# Designing a minibinder against a YecA family protein

A methionine sat on a loop of the target, an oily side chain among polar and acidic neighbours. Beside it, helices presented a hydrophobic patch with a largely acidic rim. This was the site, on a YecA family protein from Pseudomonadota, that a 94-residue minibinder faced with its second and third helices.

Target sequence: MTSEQESKLAWLLAVAADSAPESVAETHAVVTGLLCGKPDQDENELATHLAALQVGDWTSERILDQLGPALKQLRNELASENMDFQLLLPTEDRPLEERTRCLAHWCSGFLTGFGAASPTIRSEEASDALRMVEQIARAATDPDSDQEAEEGAYIELVEFVRVAILMLREECRSGVTKH

Starting binder: SFREKILDILKEILEEADEKGLSVIDVRDDLSKLLYMVYKYRKNKGEDGGGLRKFIKKFREAIELAREFLESDDEEEKEELIEEIVDVLFEDDE

Predicted complex (target, then binder):
Amino acid sequence: MTSEQESKLAWLLAVAADSAPESVAETHAVVTGLLCGKPDQDENELATHLAALQVGDWTSERILDQLGPALKQLRNELASENMDFQLLLPTEDRPLEERTRCLAHWCSGFLTGFGAASPTIRSEEASDALRMVEQIARAATDPDSDQEAEEGAYIELVEFVRVAILMLREECRSGVTKH
Amino acid sequence: SFREKILDILKEILEEADEKGLSVIDVRDDLSKLLYMVYKYRKNKGEDGGGLRKFIKKFREAIELAREFLESDDEEEKEELIEEIVDVLFEDDE
Repeated sequence: MTSEQESKLAWLLAVAADSAPESVAETHAVVTGLLCGKPDQDENELATHLAALQVGDWTSERILDQLGPALKQLRNELASENMDFQLLLPTEDRPLEERTRCLAHWCSGFLTGFGAASPTIRSEEASDALRMVEQIARAATDPDSDQEAEEGAYIELVEFVRVAILMLREECRSGVTKH
Repeated sequence: SFREKILDILKEILEEADEKGLSVIDVRDDLSKLLYMVYKYRKNKGEDGGGLRKFIKKFREAIELAREFLESDDEEEKEELIEEIVDVLFEDDE
């Protein structure tokens, strides 16, 4: 586990509803979704939105004071042209069912945060990306599937979600509204 | 040129993975990053950049070609595969 991953996990454990991997993944995703839906909001605005979503039962002042550096780091990861952003999911040594469940919770949390940012979606590609994230949020693990095929599908879905949310962020950064 | 930069990065990634005996799973993140860099390059030029379905299709094709690269012991074939992967990364999306 890298120093960056340890730091990310520490602040998420401080604000998540509990320490269950689904709750930690979902919390990371809510914050990520808010940052993707309104990428240009300043840190005071972001802290206000997070407080309204009751992230960690914290006031906007406490969020800014205690989490400011972590939020700035996450924003920088999302803005990276080298795709530095990673979803926070259980490691590869964990059961596929747990990892898949956490991916669904991650997608659900992302949709919550993204929707709370009041995003403007203009393109069909962005609408398709959002629909696909929603489908993953609803998908249940099929226990009868070949584990090797299902494992490969999980890996692709993680990359799919990673790119989809970055494309959604780019859509929301453009700010161009067709009239 | 930007294409030449992507080619050089791809060669370094695949040649290092080949020397270390790594599998295509180990280069998955690097291939995603290259595809995303091309997407961003096109968006920064005012182009559409392509949709998510095309991205996934390109990713799957690049992965298969990278697997063939890592399984090959023919240097001429490896050079051809690198060029094929770059062609996939830059395939037009319109």

All structures and binding outcomes here were computed, and none was measured. Each design was built from the incumbent, the best design so far, and compared with it. Below, residues numbered up to 60 belong to the binder, and higher numbers to the target.

## p.Tyr36Arg, p.Phe55Leu and p.Phe59Gln

Binder Tyr36 lay against the target's loop methionine, Met83, and Leu166. Phe55 covered Val163 and Met167, while Phe59 grazed Glu159. Predicted affinity fell sharply, and no reliable complex emerged. Removing three aromatic rings probably stripped away hydrophobic contact, though their individual shares were unknown.

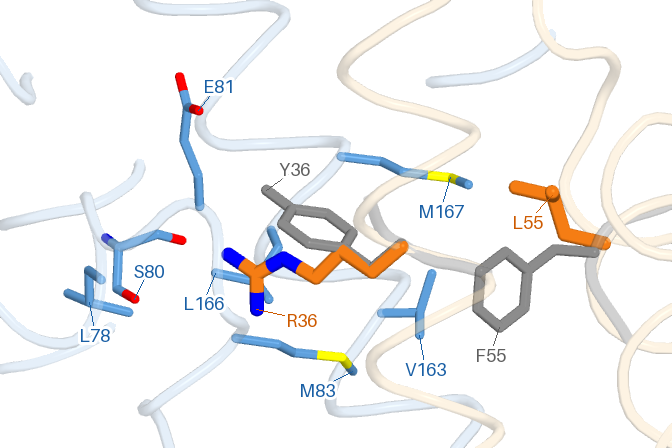
p.Tyr36Arg and p.Phe55Leu overlaid on the earlier pose, with old side chains gray, new ones orange and target residues, including Met83 and Met167, blue. Here and below, any dashes link polar atoms that lie close in one sampled model; the text follows the consensus of the predictions, so the two can differ.

## p.Phe55Lys

Here only the ring covering Val163 and Met167 was replaced. Computed binding went down steeply, leaving the binder's placement uncertain. Lysine's charge likely had no suitable partner on these nonpolar side chains.

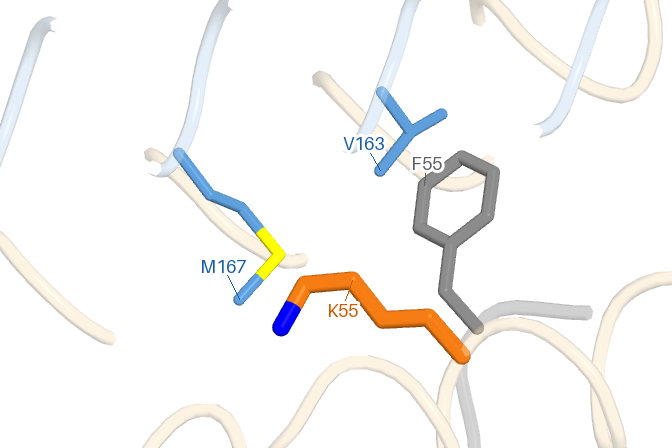
p.Phe55Lys beside target Val163 and Met167.

## p.Lys33Arg, p.Leu52Phe and p.Arg53Pro

Lys33 rested on Met83, Leu52 nestled among Ala129, Met132, Val163 and Ala164, and Arg53 formed a salt bridge with Asp128. The design ranked worse. Arg33 hydrogen-bonded to the Asn82 backbone and Phe52 reached Met167, but Pro53 made no lasting contact. Proline, lacking both the charge and a backbone hydrogen-bond donor, may have outweighed those gains.

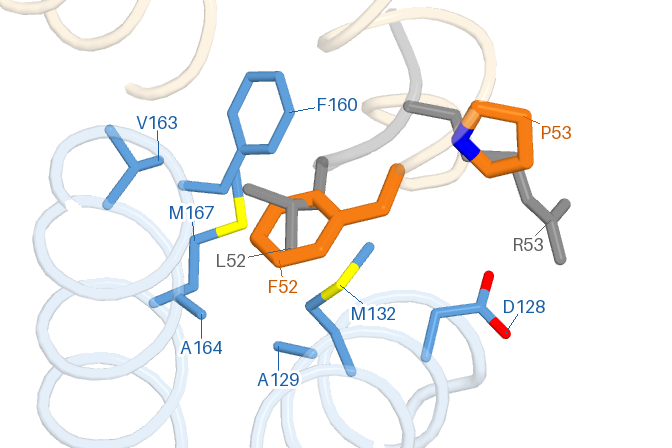
p.Leu52Phe and p.Arg53Pro near target Asp128, Met132 and Met167.

## p.Met37His, p.Tyr39Val and p.Asp48Asn

Met37 skimmed Glu81 and Asn82, Tyr39 touched Met167, and Asp48 sat near the like-charged Glu125. Predicted affinity held about level. His37 stayed marginal, while Val39 and Asn48 made no persistent contacts. Relief of repulsion may have offset lost packing. The incumbent stayed.

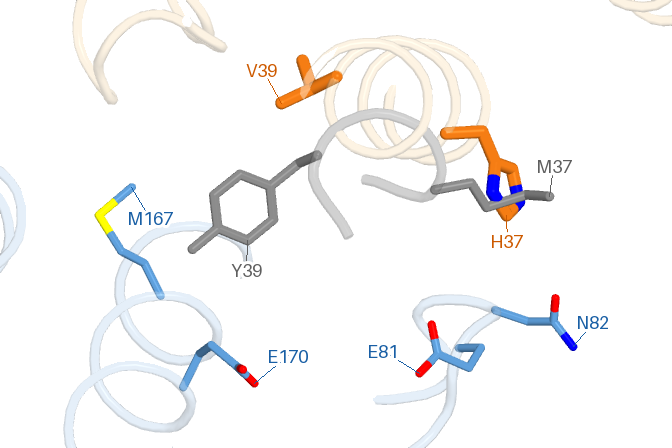
p.Met37His and p.Tyr39Val near target Glu81, Asn82 and Met167.

## p.Lys33Leu, p.Gly51Val and p.Arg60Glu

Lys33 leaned on Met83, the loop residue Gly51 brushed Glu125 and Met167, and Arg60 paired with Glu156. This combination ranked far lower, with no dependable pose. Glu60 would have swapped attraction for repulsion, although valine could also have strained the binder's loop.

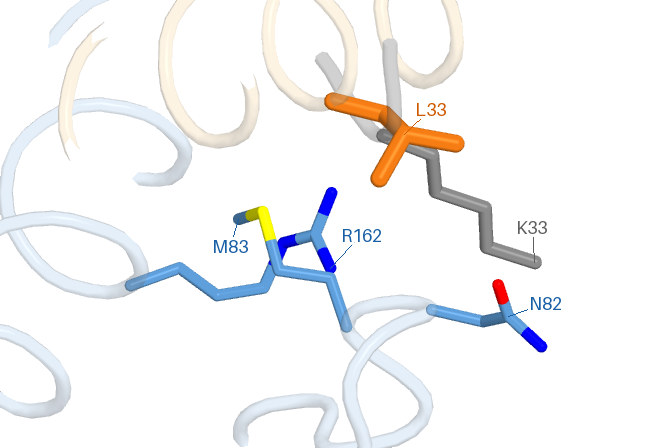
p.Lys33Leu near target Asn82, Met83 and Arg162.

## p.Asp29Met, p.Tyr36Lys and p.Asn44Ala

Asp29 hydrogen-bonded to Gln86 and paired with Arg162, despite lying near acidic Glu159. Tyr36 packed against Met83 and Leu166, and Asn44 hardly reached Glu81. The mutations were predicted to weaken binding greatly, and the complex could not be modelled reliably. Losing either Asp29's polar anchor or Tyr36's ring was a plausible cause.

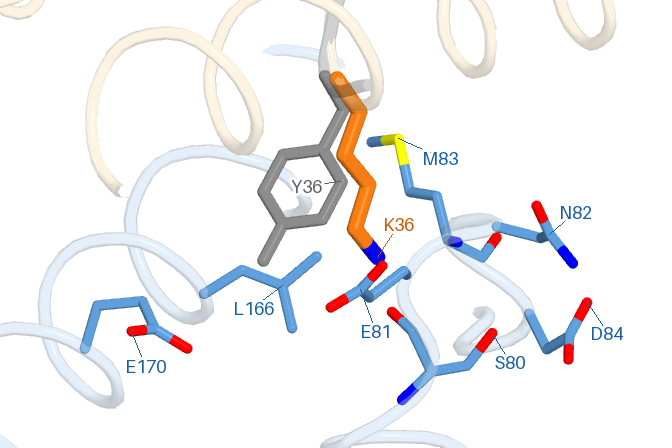
p.Tyr36Lys overlaid on the earlier pose, near target Met83 and Leu166.

## p.Tyr39Gly, p.Asp48Met and p.Leu52Lys

Tyr39 contacted Met167, Asp48 neighboured Glu125, and Leu52 occupied the hydrophobic patch. Computed binding went far down, and docking became uncertain. Burying lysine among Met132, Val163 and Ala164 was probably costly, and glycine may also have loosened helix 2.

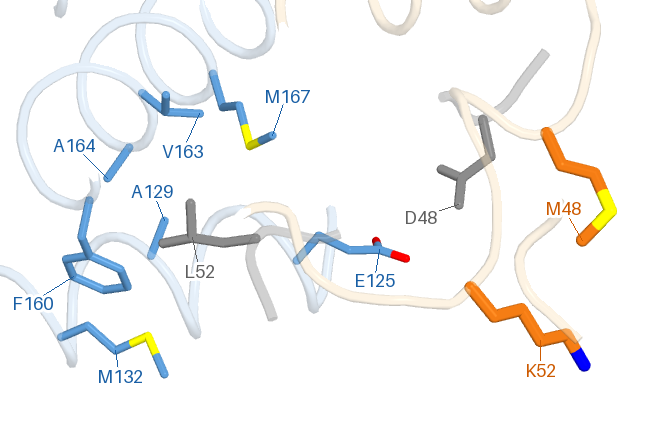
p.Leu52Lys and p.Asp48Met overlaid on the earlier pose, near target Glu125, Met132 and Val163.

## p.Leu52Asn, p.Arg53Met and p.Arg60Ala

Leu52 supplied nonpolar packing, while Arg53 and Arg60 bridged to Asp128 and Glu156. The result ranked much worse and lacked a trustworthy pose. It put a polar amide at the oily patch and removed two salt bridges, either of which could have mattered.

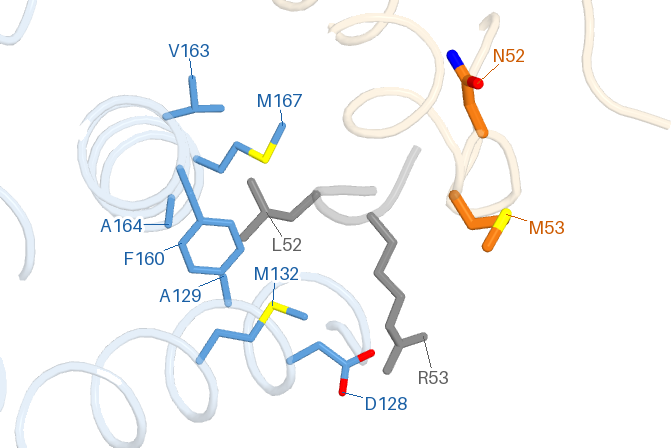
p.Leu52Asn and p.Arg53Met overlaid on the earlier pose, near target Asp128, Met132 and Val163.

## p.Arg28Phe, p.Gly51Tyr and p.Ile56Leu

Arg28 lay on Ile155, Gly51 was barely in contact, and Ile56 met Phe160. Predicted affinity fell. Phe28 spread across Gly152, Ile155 and Glu156, Tyr51 reached Met167 and made a backbone hydrogen bond to Glu125, and Leu56 kept Phe160. Leu52, however, lost Val163, so the added bulk may have shifted the central packing.

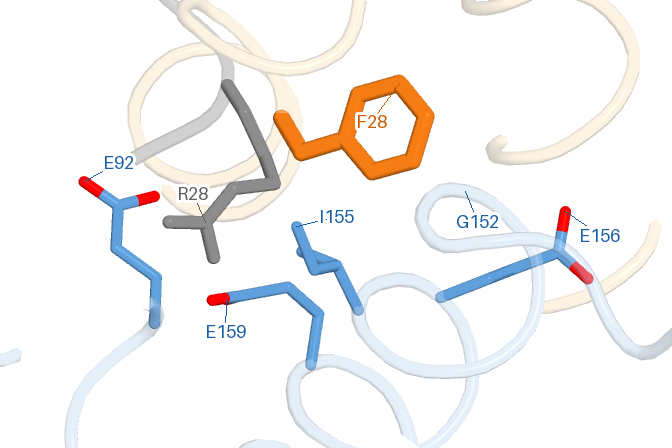
p.Arg28Phe near target Gly152, Ile155 and Glu156.

## p.Met37Gln, p.Asn44Lys and p.Leu52Phe

Met37 and Asn44 only skirted the target loop around Glu81, while Leu52 sat in the hydrophobic patch. Predicted affinity rose, and this design became the incumbent. Gln37 hydrogen-bonded to Asn82, Lys44 paired with Glu81, and Phe52 added Asp128, Phe160 and Met167 to leucine's contacts. Fuller packing and complementary charge could both have helped. Phe52's earlier setback therefore probably came from its companion mutations.

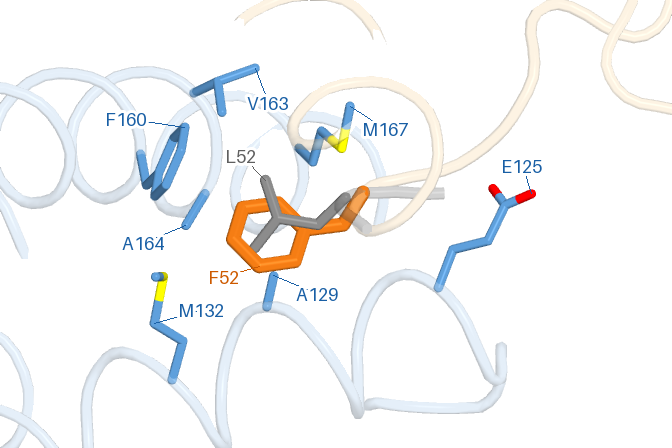
p.Leu52Phe among target Met132, Phe160, Val163 and Met167.

## p.Gln37Gly, p.Phe52Val and p.Arg53Lys

Gln37 bonded to Asn82, Phe52 spanned the patch, and Arg53 paired with Asp128 near the like-charged Arg131. The design ranked about the same and was not kept. Gly37 and Lys53 made no stable contacts, but Val52 still touched Phe160, Val163, Ala164 and Met167, and Arg28 gained a salt bridge with Glu92. Nonpolar character at 52 seemed to matter more than size, and the Asp128 bridge appeared dispensable.

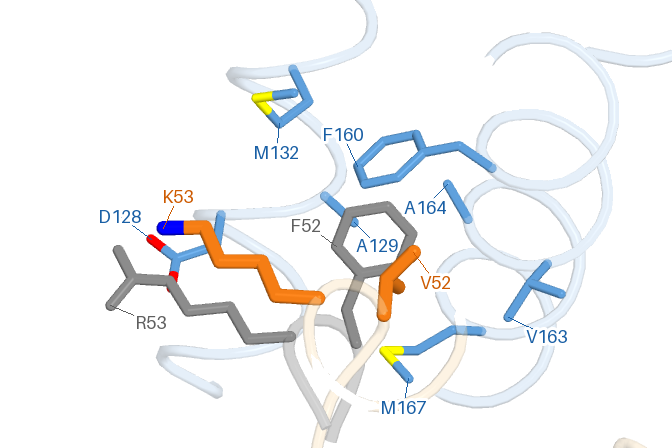
p.Phe52Val and p.Arg53Lys near target Asp128, Phe160 and Val163.

## p.Ile56Met

Ile56 packed against Phe160. Computed binding went up with this single mutation, which was carried forward. Met56 touched the same residue, so the contacts did not explain the gain. Its flexible, unbranched side chain may have fitted the ring better.

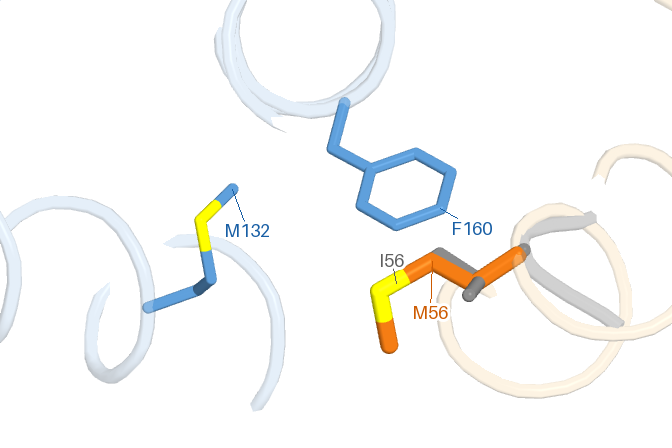
p.Ile56Met beside target Met132 and Phe160.

## p.Ile25Asn, p.Arg28Ala and p.Lys33Arg

Ile25 and Arg28 touched Ile155, Arg28 now also paired with Glu159, and Lys33 rested on Met83. The trio ranked higher and became the incumbent. Asn25 kept Ile155, while Ala28 nearly left the interface. Arg33 retained Met83, bonded to the Asn82 backbone and bridged to Asp84, albeit near Arg162. Ser32 also gained a hydrogen bond to Arg162. This polar network may have helped, but no mutation was isolated.

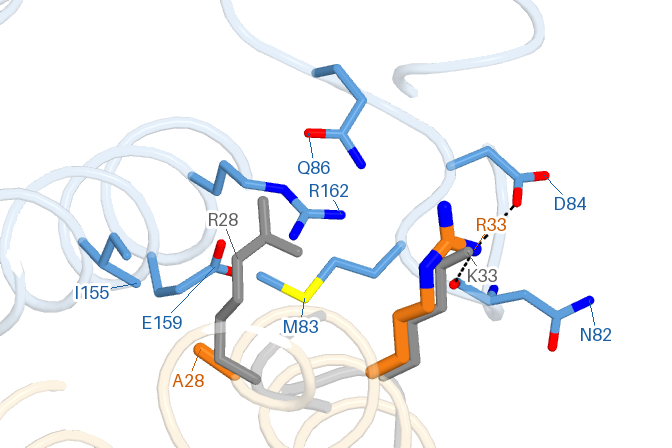
p.Lys33Arg and p.Arg28Ala near target Asn82, Asp84 and Glu159.

## p.Gln37Ala

By this point Gln37 only grazed Glu81 and Asn82. Predicted affinity was essentially unchanged, and the incumbent remained. Ala37 made no regular contact, and the bond between Ser32 and Arg162 disappeared, suggesting that neither was essential.

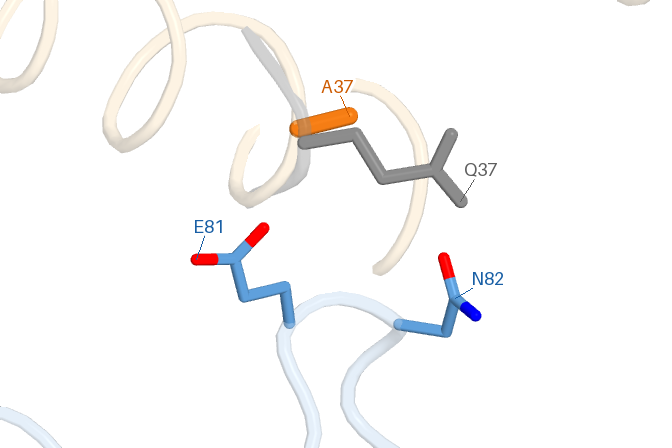
p.Gln37Ala beside target Glu81 and Asn82.

## p.Ser32Ala, p.Tyr36Leu and p.Met56Val

Ser32 touched Met83 and hydrogen-bonded to Glu159 and Arg162. Tyr36 contacted Glu81, Met83, Val163 and Leu166, and Met56 now touched Met132 as well as Phe160. Computed binding went down heavily, with no credible pose. Three smaller side chains probably left gaps and unsatisfied polar partners.

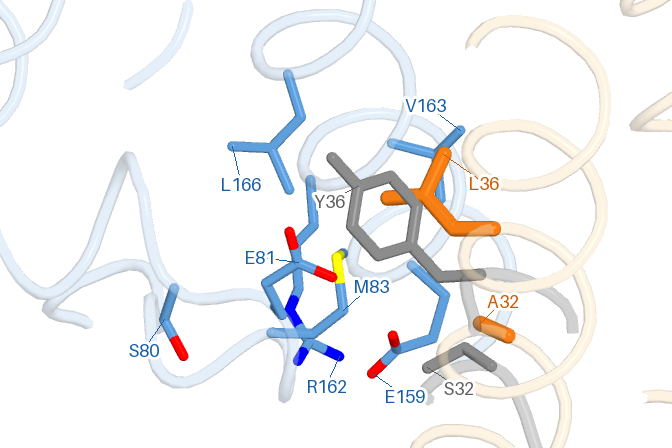
p.Tyr36Leu and p.Ser32Ala near target Met83, Glu159 and Leu166.

## p.Ala28Arg, p.Asp29Arg and p.Tyr36Leu

Ala28 scarcely met Ile155 and Glu159, Asp29 held Gln86 and Arg162, and Tyr36 lay between the target's loop and helix. The design ranked far worse, and its placement was unresolved. Arg28 had been tolerated before, so the likelier causes were Arg29 repelling Arg162 and the missing tyrosine ring.

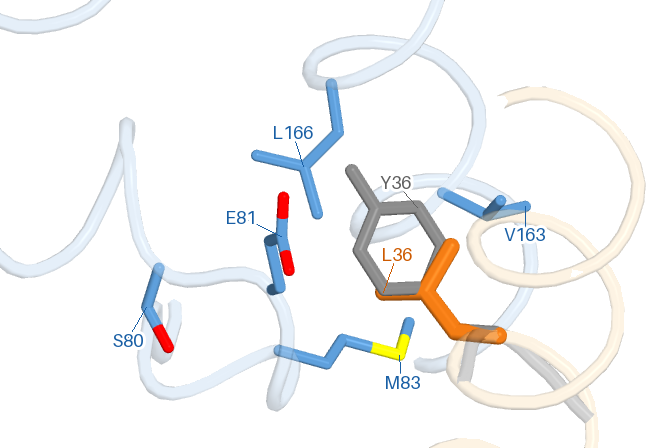
p.Tyr36Leu overlaid on the earlier pose, near target Met83, Val163 and Leu166.

## p.Arg33Gln, p.Gln37Asn and p.Phe55Tyr

Arg33 engaged Asn82, Met83 and Asp84, Gln37 was peripheral, and Phe55 covered Val163 and Met167. These mutations were predicted to weaken binding. Tyr55 preserved the packing and Asn37 stayed marginal. Gln33 kept only Asn82, while Asp29 lost Gln86 and Arg162, so a disturbed polar network was a possible explanation.

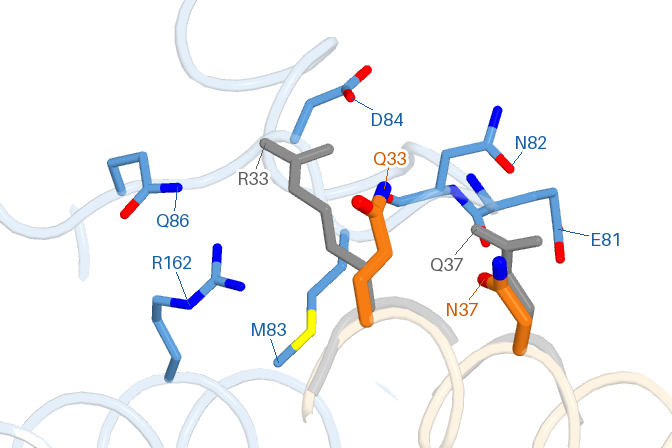
p.Arg33Gln and p.Gln37Asn near target Asn82, Asp84 and Arg162.

## p.Ser32Asn, p.Arg33Lys and p.Phe55Tyr

Ser32 bonded to Glu159 and Arg162, Arg33 gripped the target loop, and Phe55 lay on Val163 and Met167. Computed binding hardly moved, so the incumbent stood. Asn32 bonded to both the side chain and backbone of Glu159, Lys33 kept only Met83, and Tyr55 packed as before. Tyrosine thus seemed acceptable at 55, and the Asp84 bridge was apparently optional.

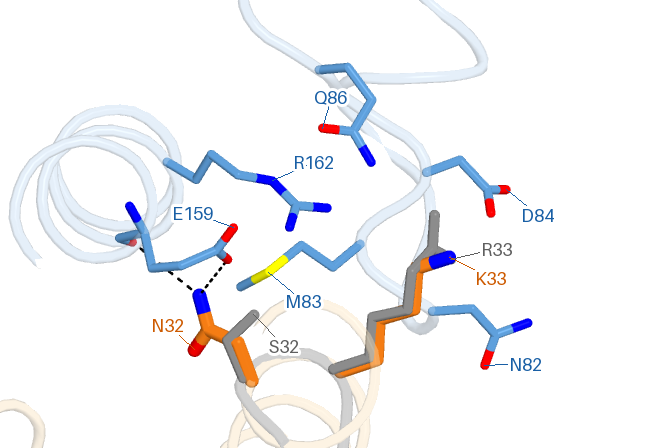
p.Ser32Asn and p.Arg33Lys near target Met83, Asp84 and Glu159.

## What the target wanted from a binder

The best design carried p.Ile25Asn, p.Arg28Ala, p.Lys33Arg, p.Met37Gln, p.Asn44Lys, p.Leu52Phe and p.Ile56Met. It ranked far better than the start, with a confidently predicted interface.

Final binder: SFREKILDILKEILEEADEKGLSVNDVADDLSRLLYQVYKYRKKKGEDGGGFRKFMKKFREAIELAREFLESDDEEEKEELIEEIVDVLFEDDE

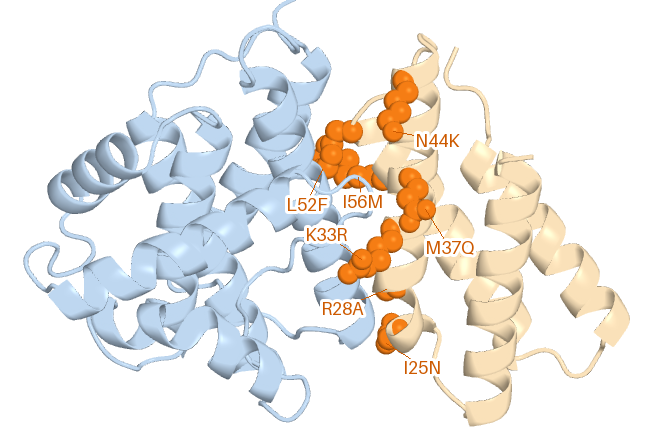
The final complex, with the target pale blue, the binder pale orange and side chains that differ from the start as orange spheres.

The predictions favored a hydrophobic centre: a nonpolar residue at binder position 52, an aromatic ring at 55 over target Val163 and Met167, and methionine at 56 against Phe160, with Phe59 alongside. They also favored Tyr36 against Met83 and Leu166, although it was never mutated alone.

Around that centre, they favored Asp29 facing Arg162, a small hydrogen-bonding residue at 32 facing Glu159, and a positive side chain at 33 by the target loop. Lys40, Lys44, Arg53 and Arg60 matched the acidic rim, though the bridges from 40 and 53 could be lost in designs that ranked about level. Position 37 was permissive.

The clearest thing to avoid was lysine at 55. Evidence from combined mutations also argued against polar residues at 52, replacing Tyr36, reversing the charge at 29 or 60, proline at 53, and adding bulk at 28 and 51 together.